# Designing a minibinder against Replication factor A protein 3

The target is Replication factor A protein 3 from Neocallimastigaceae.

Target sequence: MEDSVVIPRINSSMFREYRDRIVRVVGQVLSTGNNNTIFLTTSDQGNINVTVNHMRAPYENSRFVEVIGQVTGDDSITETSPALSLGDNFDLESYNKLIQYQRKFTDIF

Starting binder: SKEEKIAELKKEKRLLVLLVYYYMGLEPSEKFYKEVKKNFPNLNLKMEDKGKDNVSKEMQEKGKKVFKKLEKKFKELIKVLAQ

Nothing here is measured experimentally; all structures and effects on binding are computational predictions.

## Round 1: L26Y/K64R

L26Y/K64R is expected to be a much weaker binder than the starting design, which remains the incumbent. Binder Leu26 sits in a loop against target Arg9, Leu86, Phe90 and Tyr95, while Lys64, on the binder's third helix, only grazes target Asp91. The variant cannot be placed with confidence. Tyrosine may be too bulky for the leucine's niche, but the two edits cannot be separated.

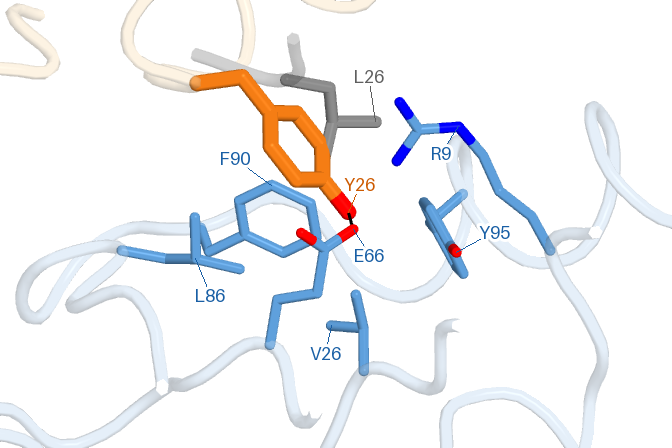
L26Y near target Arg9, Leu86, Phe90 and Tyr95, with the old side chain gray, the new one orange and target residues blue. Here and below, any dashes link polar atoms that lie close in one sampled model; a bond that most other predictions lack is treated as absent in the text.

## Round 2: E27V/F67M

With E27V/F67M, the design is far less likely to bind, by the model, and is set aside. The binder's loop loses the backbone hydrogen bond from Glu27 to target Arg9. On its third helix, Met67 keeps target Lys97 and Leu98 but trades Ser94 for Tyr101. The binder shifts, breaking the salt bridge from its Lys10 to target Asp107, so the disturbance reaches well beyond the edits.

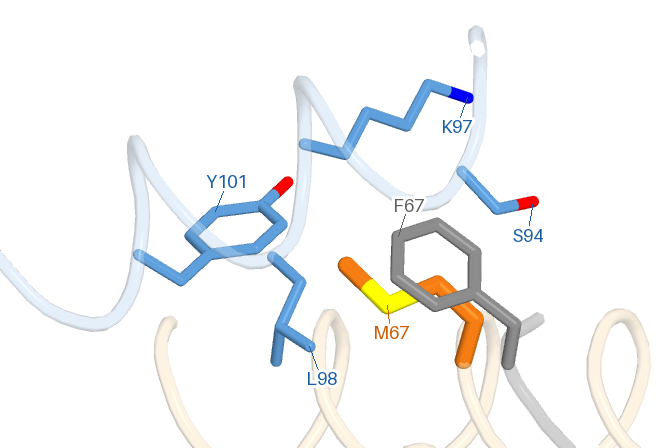
F67M beside target Ser94, Lys97, Leu98 and Tyr101.

## Round 3: Q60I/E71D

Q60I/E71D is expected to be a stronger binder and becomes the incumbent. Both edits lie on the binder's third helix. Ile60 rests against target Asn89, as glutamine did. The shorter Asp71 gives up a salt bridge to target Lys97 but still touches and hydrogen-bonds to target Tyr101. Binder Lys64 also settles against target Asp91. A snugger fit may outweigh the lost charge pair, though neither edit can take the credit alone.

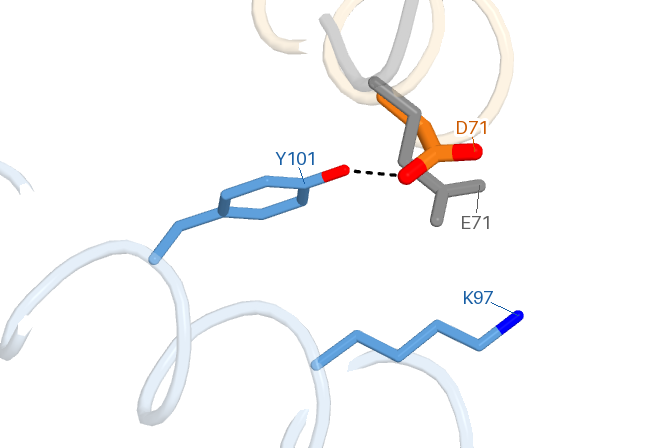
E71D with target Lys97 and Tyr101.

## Round 4: V17R/K64H/F74M

The model makes V17R/K64H/F74M much less likely to bind, and the incumbent stands. Locally things look reasonable: binder Arg17, on the first helix, adds a hydrogen bond to the backbone of target Ile108, His64 makes one to target Asp91, and Met74 keeps phenylalanine's target neighbors on the third helix. But the binder moves, losing hydrogen bonds from its Arg14 to target Ile108 and its Glu27 to target Arg9. The new polar contacts apparently do not compensate.

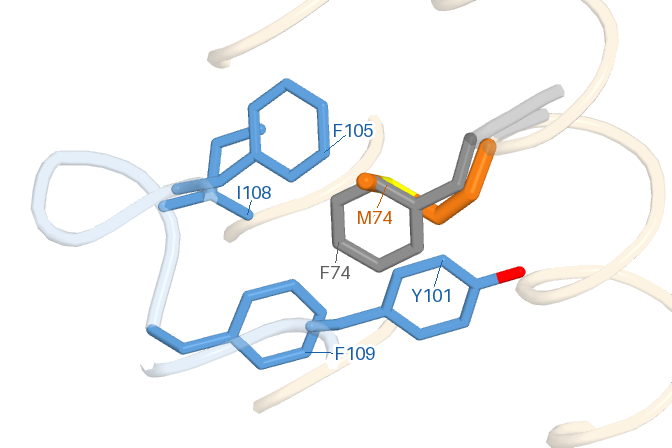
F74M among target Tyr101, Phe105, Ile108 and Phe109.

## Round 5: E8K/V17L/F32L

A much weaker binder is expected from E8K/V17L/F32L, so it is dropped. Binder position 8 makes no lasting contact with either charge. Binder Val17 and Phe32, from the first and second helices, both lean on target Phe109, and neither leucine does so in the shifted complex. Leu17 merely brushes target Leu98. Shape seems to matter here as well as hydrophobicity.

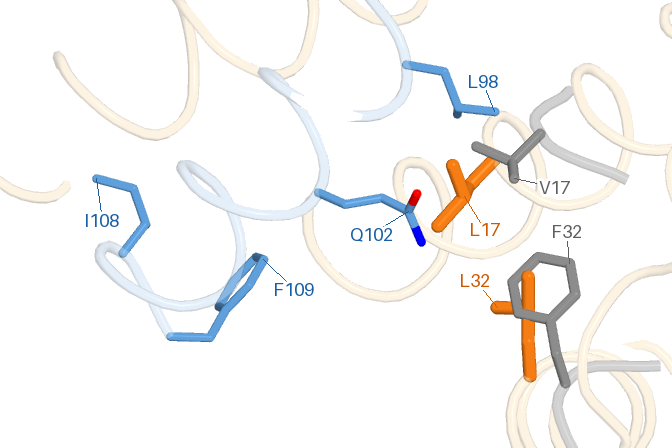
V17L and F32L near target Leu98, Gln102, Ile108 and Phe109.

## Round 6: M24I/F32L

M24I/F32L is also far less likely to bind, by the model, and is discarded. Binder Met24, at the end of the first helix, lies against target Phe90, Ser94 and Tyr95. The variant docks differently, with neither Ile24 nor Leu32 holding the target. Branched isoleucine may lack methionine's reach, although F32L could account for the loss too.

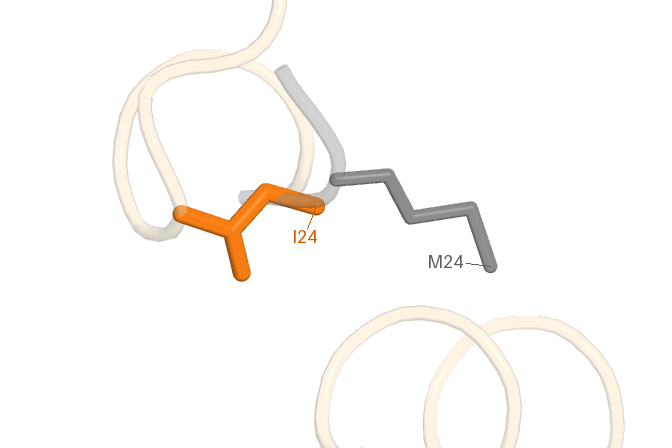
M24I, with the old binder laid onto the new pose and no target residue close enough to draw.

## Round 7: F32Y/I78L

F32Y/I78L is expected to be a weaker binder, leaving the incumbent in place. Binder Tyr32 stays against target Phe109 and adds a hydrogen bond to the backbone of target Ile108. Leu78, late in the binder's third helix, meets target Phe105 as isoleucine did. Burying a hydroxyl can be costly, but the contacts themselves do not explain the decline.

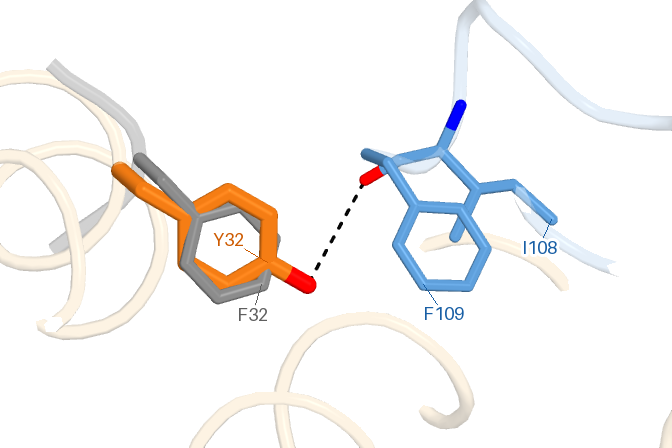
F32Y next to target Ile108 and Phe109.

## Round 8: K13I/F32M/F67T

K13I/F32M/F67T is about as likely to bind as the incumbent, by the model, and is not adopted. Ile13, on the binder's first helix, keeps target Ile108, and Met32 keeps target Phe109. Binder Thr67 gives up the ring's spread across target Lys97, Leu98 and Tyr101 but hydrogen-bonds to Ser94. That bond, with a new contact between binder Val17 and target Leu98, may offset the lost surface.

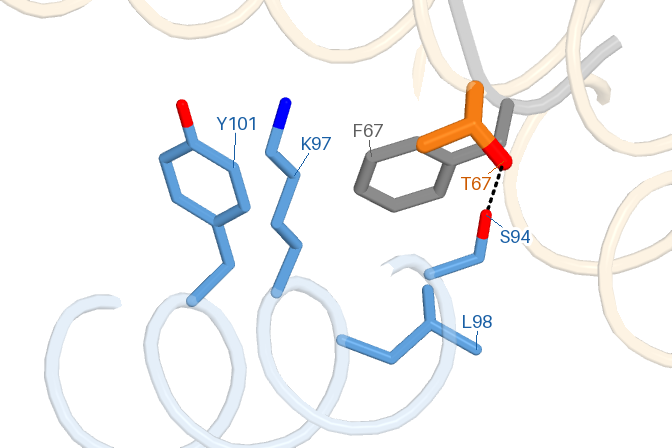
F67T facing target Ser94, Lys97, Leu98 and Tyr101.

## Round 9: I60A/F74I

I60A/F74I gives what is expected to be a far weaker binder, and is not kept. Binder Ala60 scarcely reaches target Asn89, and Ile74 retains target Tyr101 and Phe105 while releasing Ile108 and Phe109. Binder Asn54 and Val55 gain hydrogen bonds to target Gly87 and Asn89, respectively. Both new side chains are smaller, so thinner packing is a plausible cause.

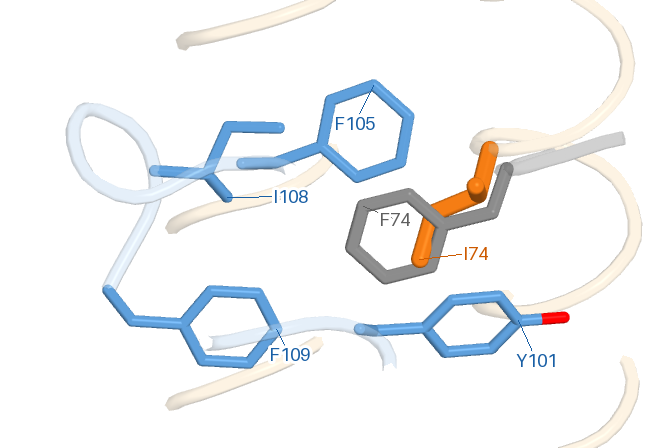
F74I with target Tyr101, Phe105, Ile108 and Phe109.

## Round 10: K13S/K50F/F74L

By the model, K13S/K50F/F74L is more likely to bind, and it takes over as incumbent. Binder Ser13 still touches target Ile108, while loop position 50 has no persistent contact before or after. Binder Leu74 keeps only target Tyr101 and Phe105. Elsewhere, binder Met24 trades target Ser94 for Asp91, and binder Asn54 hydrogen-bonds to the backbone of target Gly87.

Round 9 shows the same Asn54 bond and the same partners at position 74, so these alone do not explain the gain. Leucine may suit the helix better than beta-branched isoleucine, but its effect is not isolated.

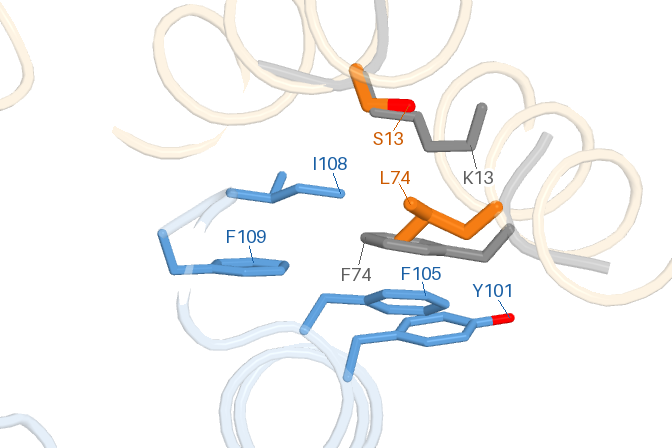
F74L and K13S near target Tyr101, Phe105, Ile108 and Phe109.

## Round 11: K10Q/F32M/F67Y

K10Q/F32M/F67Y is expected to be a much weaker binder, and the incumbent holds. No reliable complex emerges. Glutamine removes the charge that pairs binder Lys10, on the first helix, with target Asp107, and Tyr67 adds a hydroxyl to a ring already close against the target helix. Since F32M is tolerated in round 8, these two are the likelier suspects.

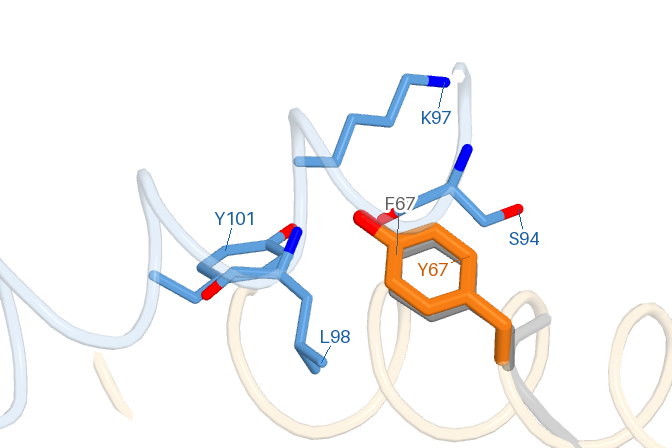
F67Y, with the variant laid onto the earlier design's pose, beside target Ser94, Lys97, Leu98 and Tyr101.

## Round 12: V20I/K75L/I78A

V20I/K75L/I78A is expected to be neither a stronger nor a weaker binder, so nothing changes. Ile20, on the binder's first helix, loosens its contact with target Leu98, and Leu75 loses lysine's glancing touch on target Tyr101. Binder Ala78 keeps target Phe105 but not Lys104. This end of the third helix seems forgiving, perhaps helped by binder Leu70 now reaching target Tyr101.

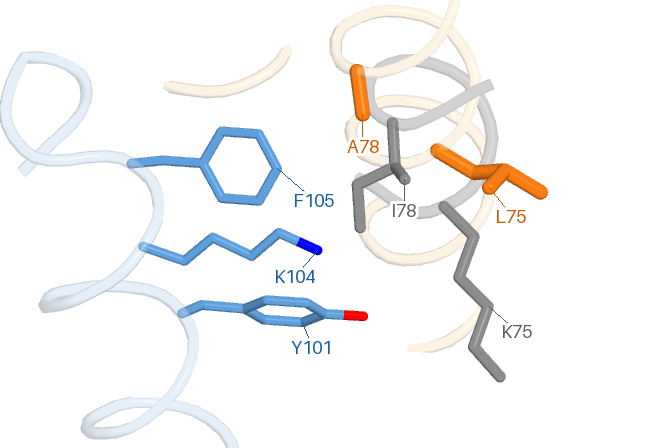
I78A and K75L near target Tyr101, Lys104 and Phe105.

## Round 13: Y21F/E27Y/F67G

The model rates Y21F/E27Y/F67G less likely to bind, and it goes no further. Phe21, on the binder's first helix, preserves the contact with target Leu98. Binder Tyr27 keeps the backbone hydrogen bond to target Arg9 but cannot make glutamate's salt bridge to target Arg24. Gly67 loses its hold on the target and may loosen the binder's helix. Either loss could contribute.

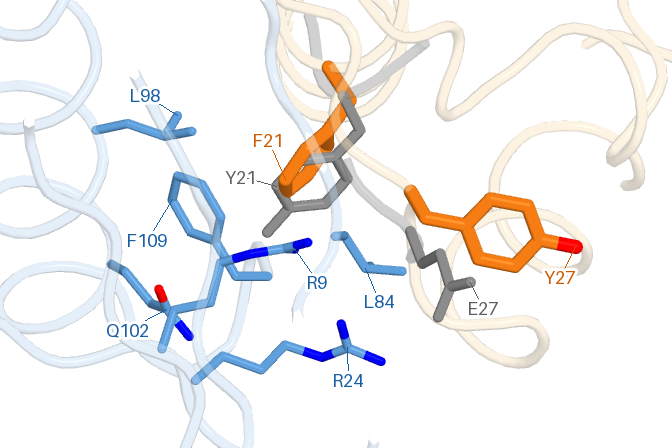
Y21F and E27Y with target Arg9, Arg24, Leu84, Leu98, Gln102 and Phe109.

## Round 14: A7K/E30K

A7K/E30K leaves the design about as likely to bind, by the model, and the incumbent stays. Binder position 7 remains out of contact. Lys30, on the binder's second helix, now touches target Asp3. The charges are complementary, but a pairing at this probably exposed edge appears to be worth little.

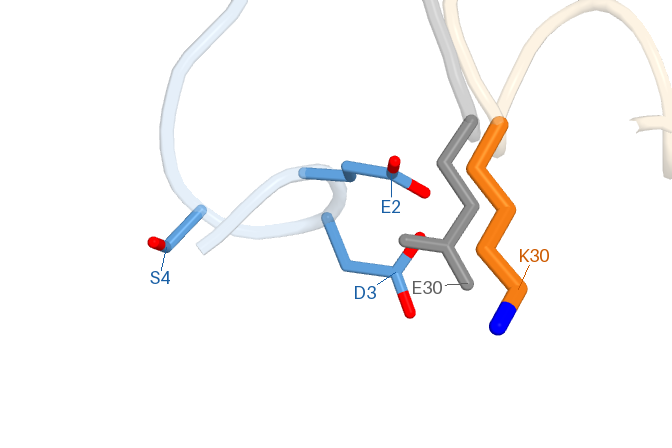
E30K near target Glu2, Asp3 and Ser4.

## Round 15: G25A/L70D

G25A/L70D is expected to yield a far weaker binder and is rejected. In the incumbent, binder Gly25 and Leu70 only skim target Leu86 and Leu98, respectively, yet the variant has no dependable placement. The loop may need glycine's backbone freedom, or aspartate may put a charge in a hydrophobic spot on the third helix. Light contact need not mean a position is free to change.

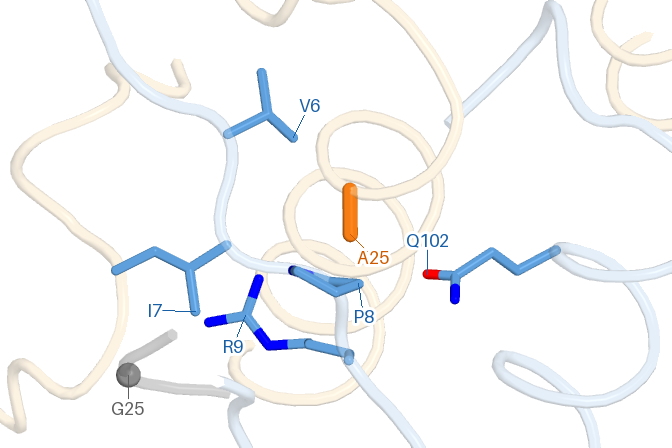
G25A, with the variant laid onto the earlier design's pose, near target Val6, Ile7, Pro8, Arg9 and Gln102.

## Round 16: L26A/F32S

With L26A/F32S, binding is much less likely, by the model, and the incumbent is retained. Binder Ala26 loses target Phe90 and Tyr95 and hardly reaches Arg9. Binder Ser32 replaces the ring's contact with target Phe109 by a hydrogen bond to that residue's backbone. Two hydrophobic anchors shrink together, and polar contact is probably poor compensation.

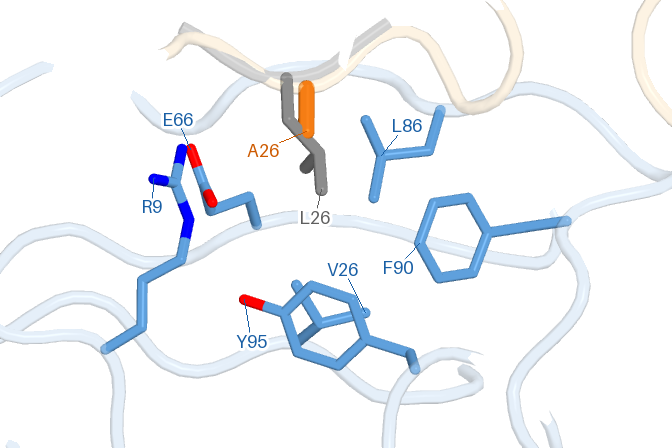
L26A near target Arg9, Leu86, Phe90 and Tyr95.

## Round 17: E30P/I60V/K64I

E30P/I60V/K64I is expected to be a binder of much the same strength and is not carried forward. Binder Pro30, like the glutamate, stays clear of the target. Binder Val60 maintains the contact with target Asn89, and Ile64 that with target Asp91, suggesting that a positive charge at position 64 is dispensable.

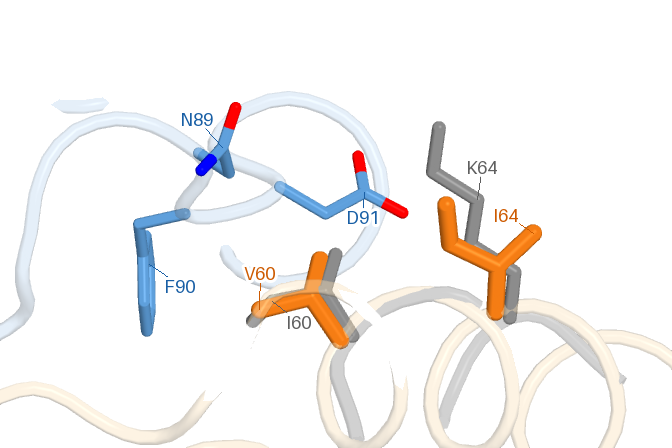
I60V and K64I alongside target Asn89, Phe90 and Asp91.

## Round 18: F67V/L70Y

A much weaker binder is expected for F67V/L70Y, which is set aside. Binder Val67 touches only target Ser94, without the hydrogen bond threonine makes. Binder Tyr70 reaches target Leu98 and Tyr101 and hydrogen-bonds to the Leu98 backbone. Meanwhile, binder Ser13 and Val20 lose target Ile108 and Leu98, respectively, so the added bulk may push the first helix away.

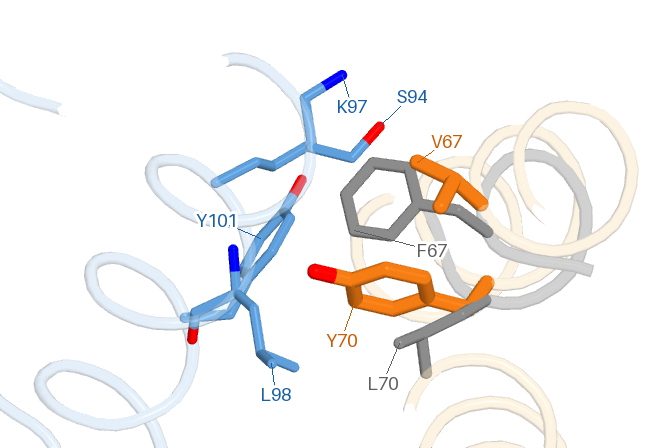
F67V and L70Y against target Ser94, Lys97, Leu98 and Tyr101.

## The final design

The best design is the round 10 incumbent, carrying K13S/K50F/Q60I/E71D/F74L. It is expected to be a stronger binder than the start, and its interface is predicted with confidence.

Final binder: SKEEKIAELKKESRLLVLLVYYYMGLEPSEKFYKEVKKNFPNLNLKMEDFGKDNVSKEMIEKGKKVFKKLDKKLKELIKVLAQ

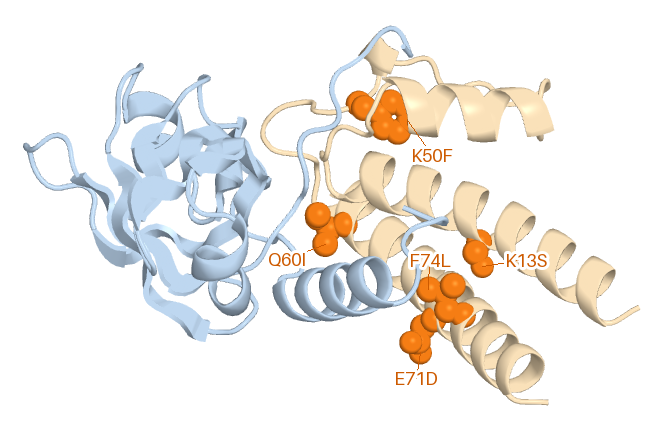
The whole final complex, with the target pale blue, the binder pale orange and side chains that differ from the start as orange spheres.

## What this target wants

The predictions favor hydrophobic cover along the target's C-terminal stretch, though edits always come in groups, so preferences at single positions are inferences. Binder Met24 and Leu26 cover target Phe90 and Tyr95. Binder Val20, Tyr21 and Phe67 meet target Leu98, binder Leu74, Leu77 and Ile78 gather at target Phe105, and binder Val17 and Phe32 hold target Phe109. Methionine at binder position 32 and threonine at 67 are tolerated in one combination, and position 60 suits isoleucine or valine against target Asn89.

Around this core, the favored polar contacts join binder Lys10 and Arg14 to target Asp107, binder Glu27 to target Arg9 and Arg24, binder Asn54 to the backbone of target Ser85 and Gly87, and binder Asp71 to target Tyr101.

The predictions argue against resizing binder Leu26, replacing Gly25 or Val17, neutralizing Lys10, or putting a charge or a ring at position 70. Above all, they favor preserving the hydrophobic fit, since an extra hydrogen bond repeatedly fails to rescue a design that disturbs it.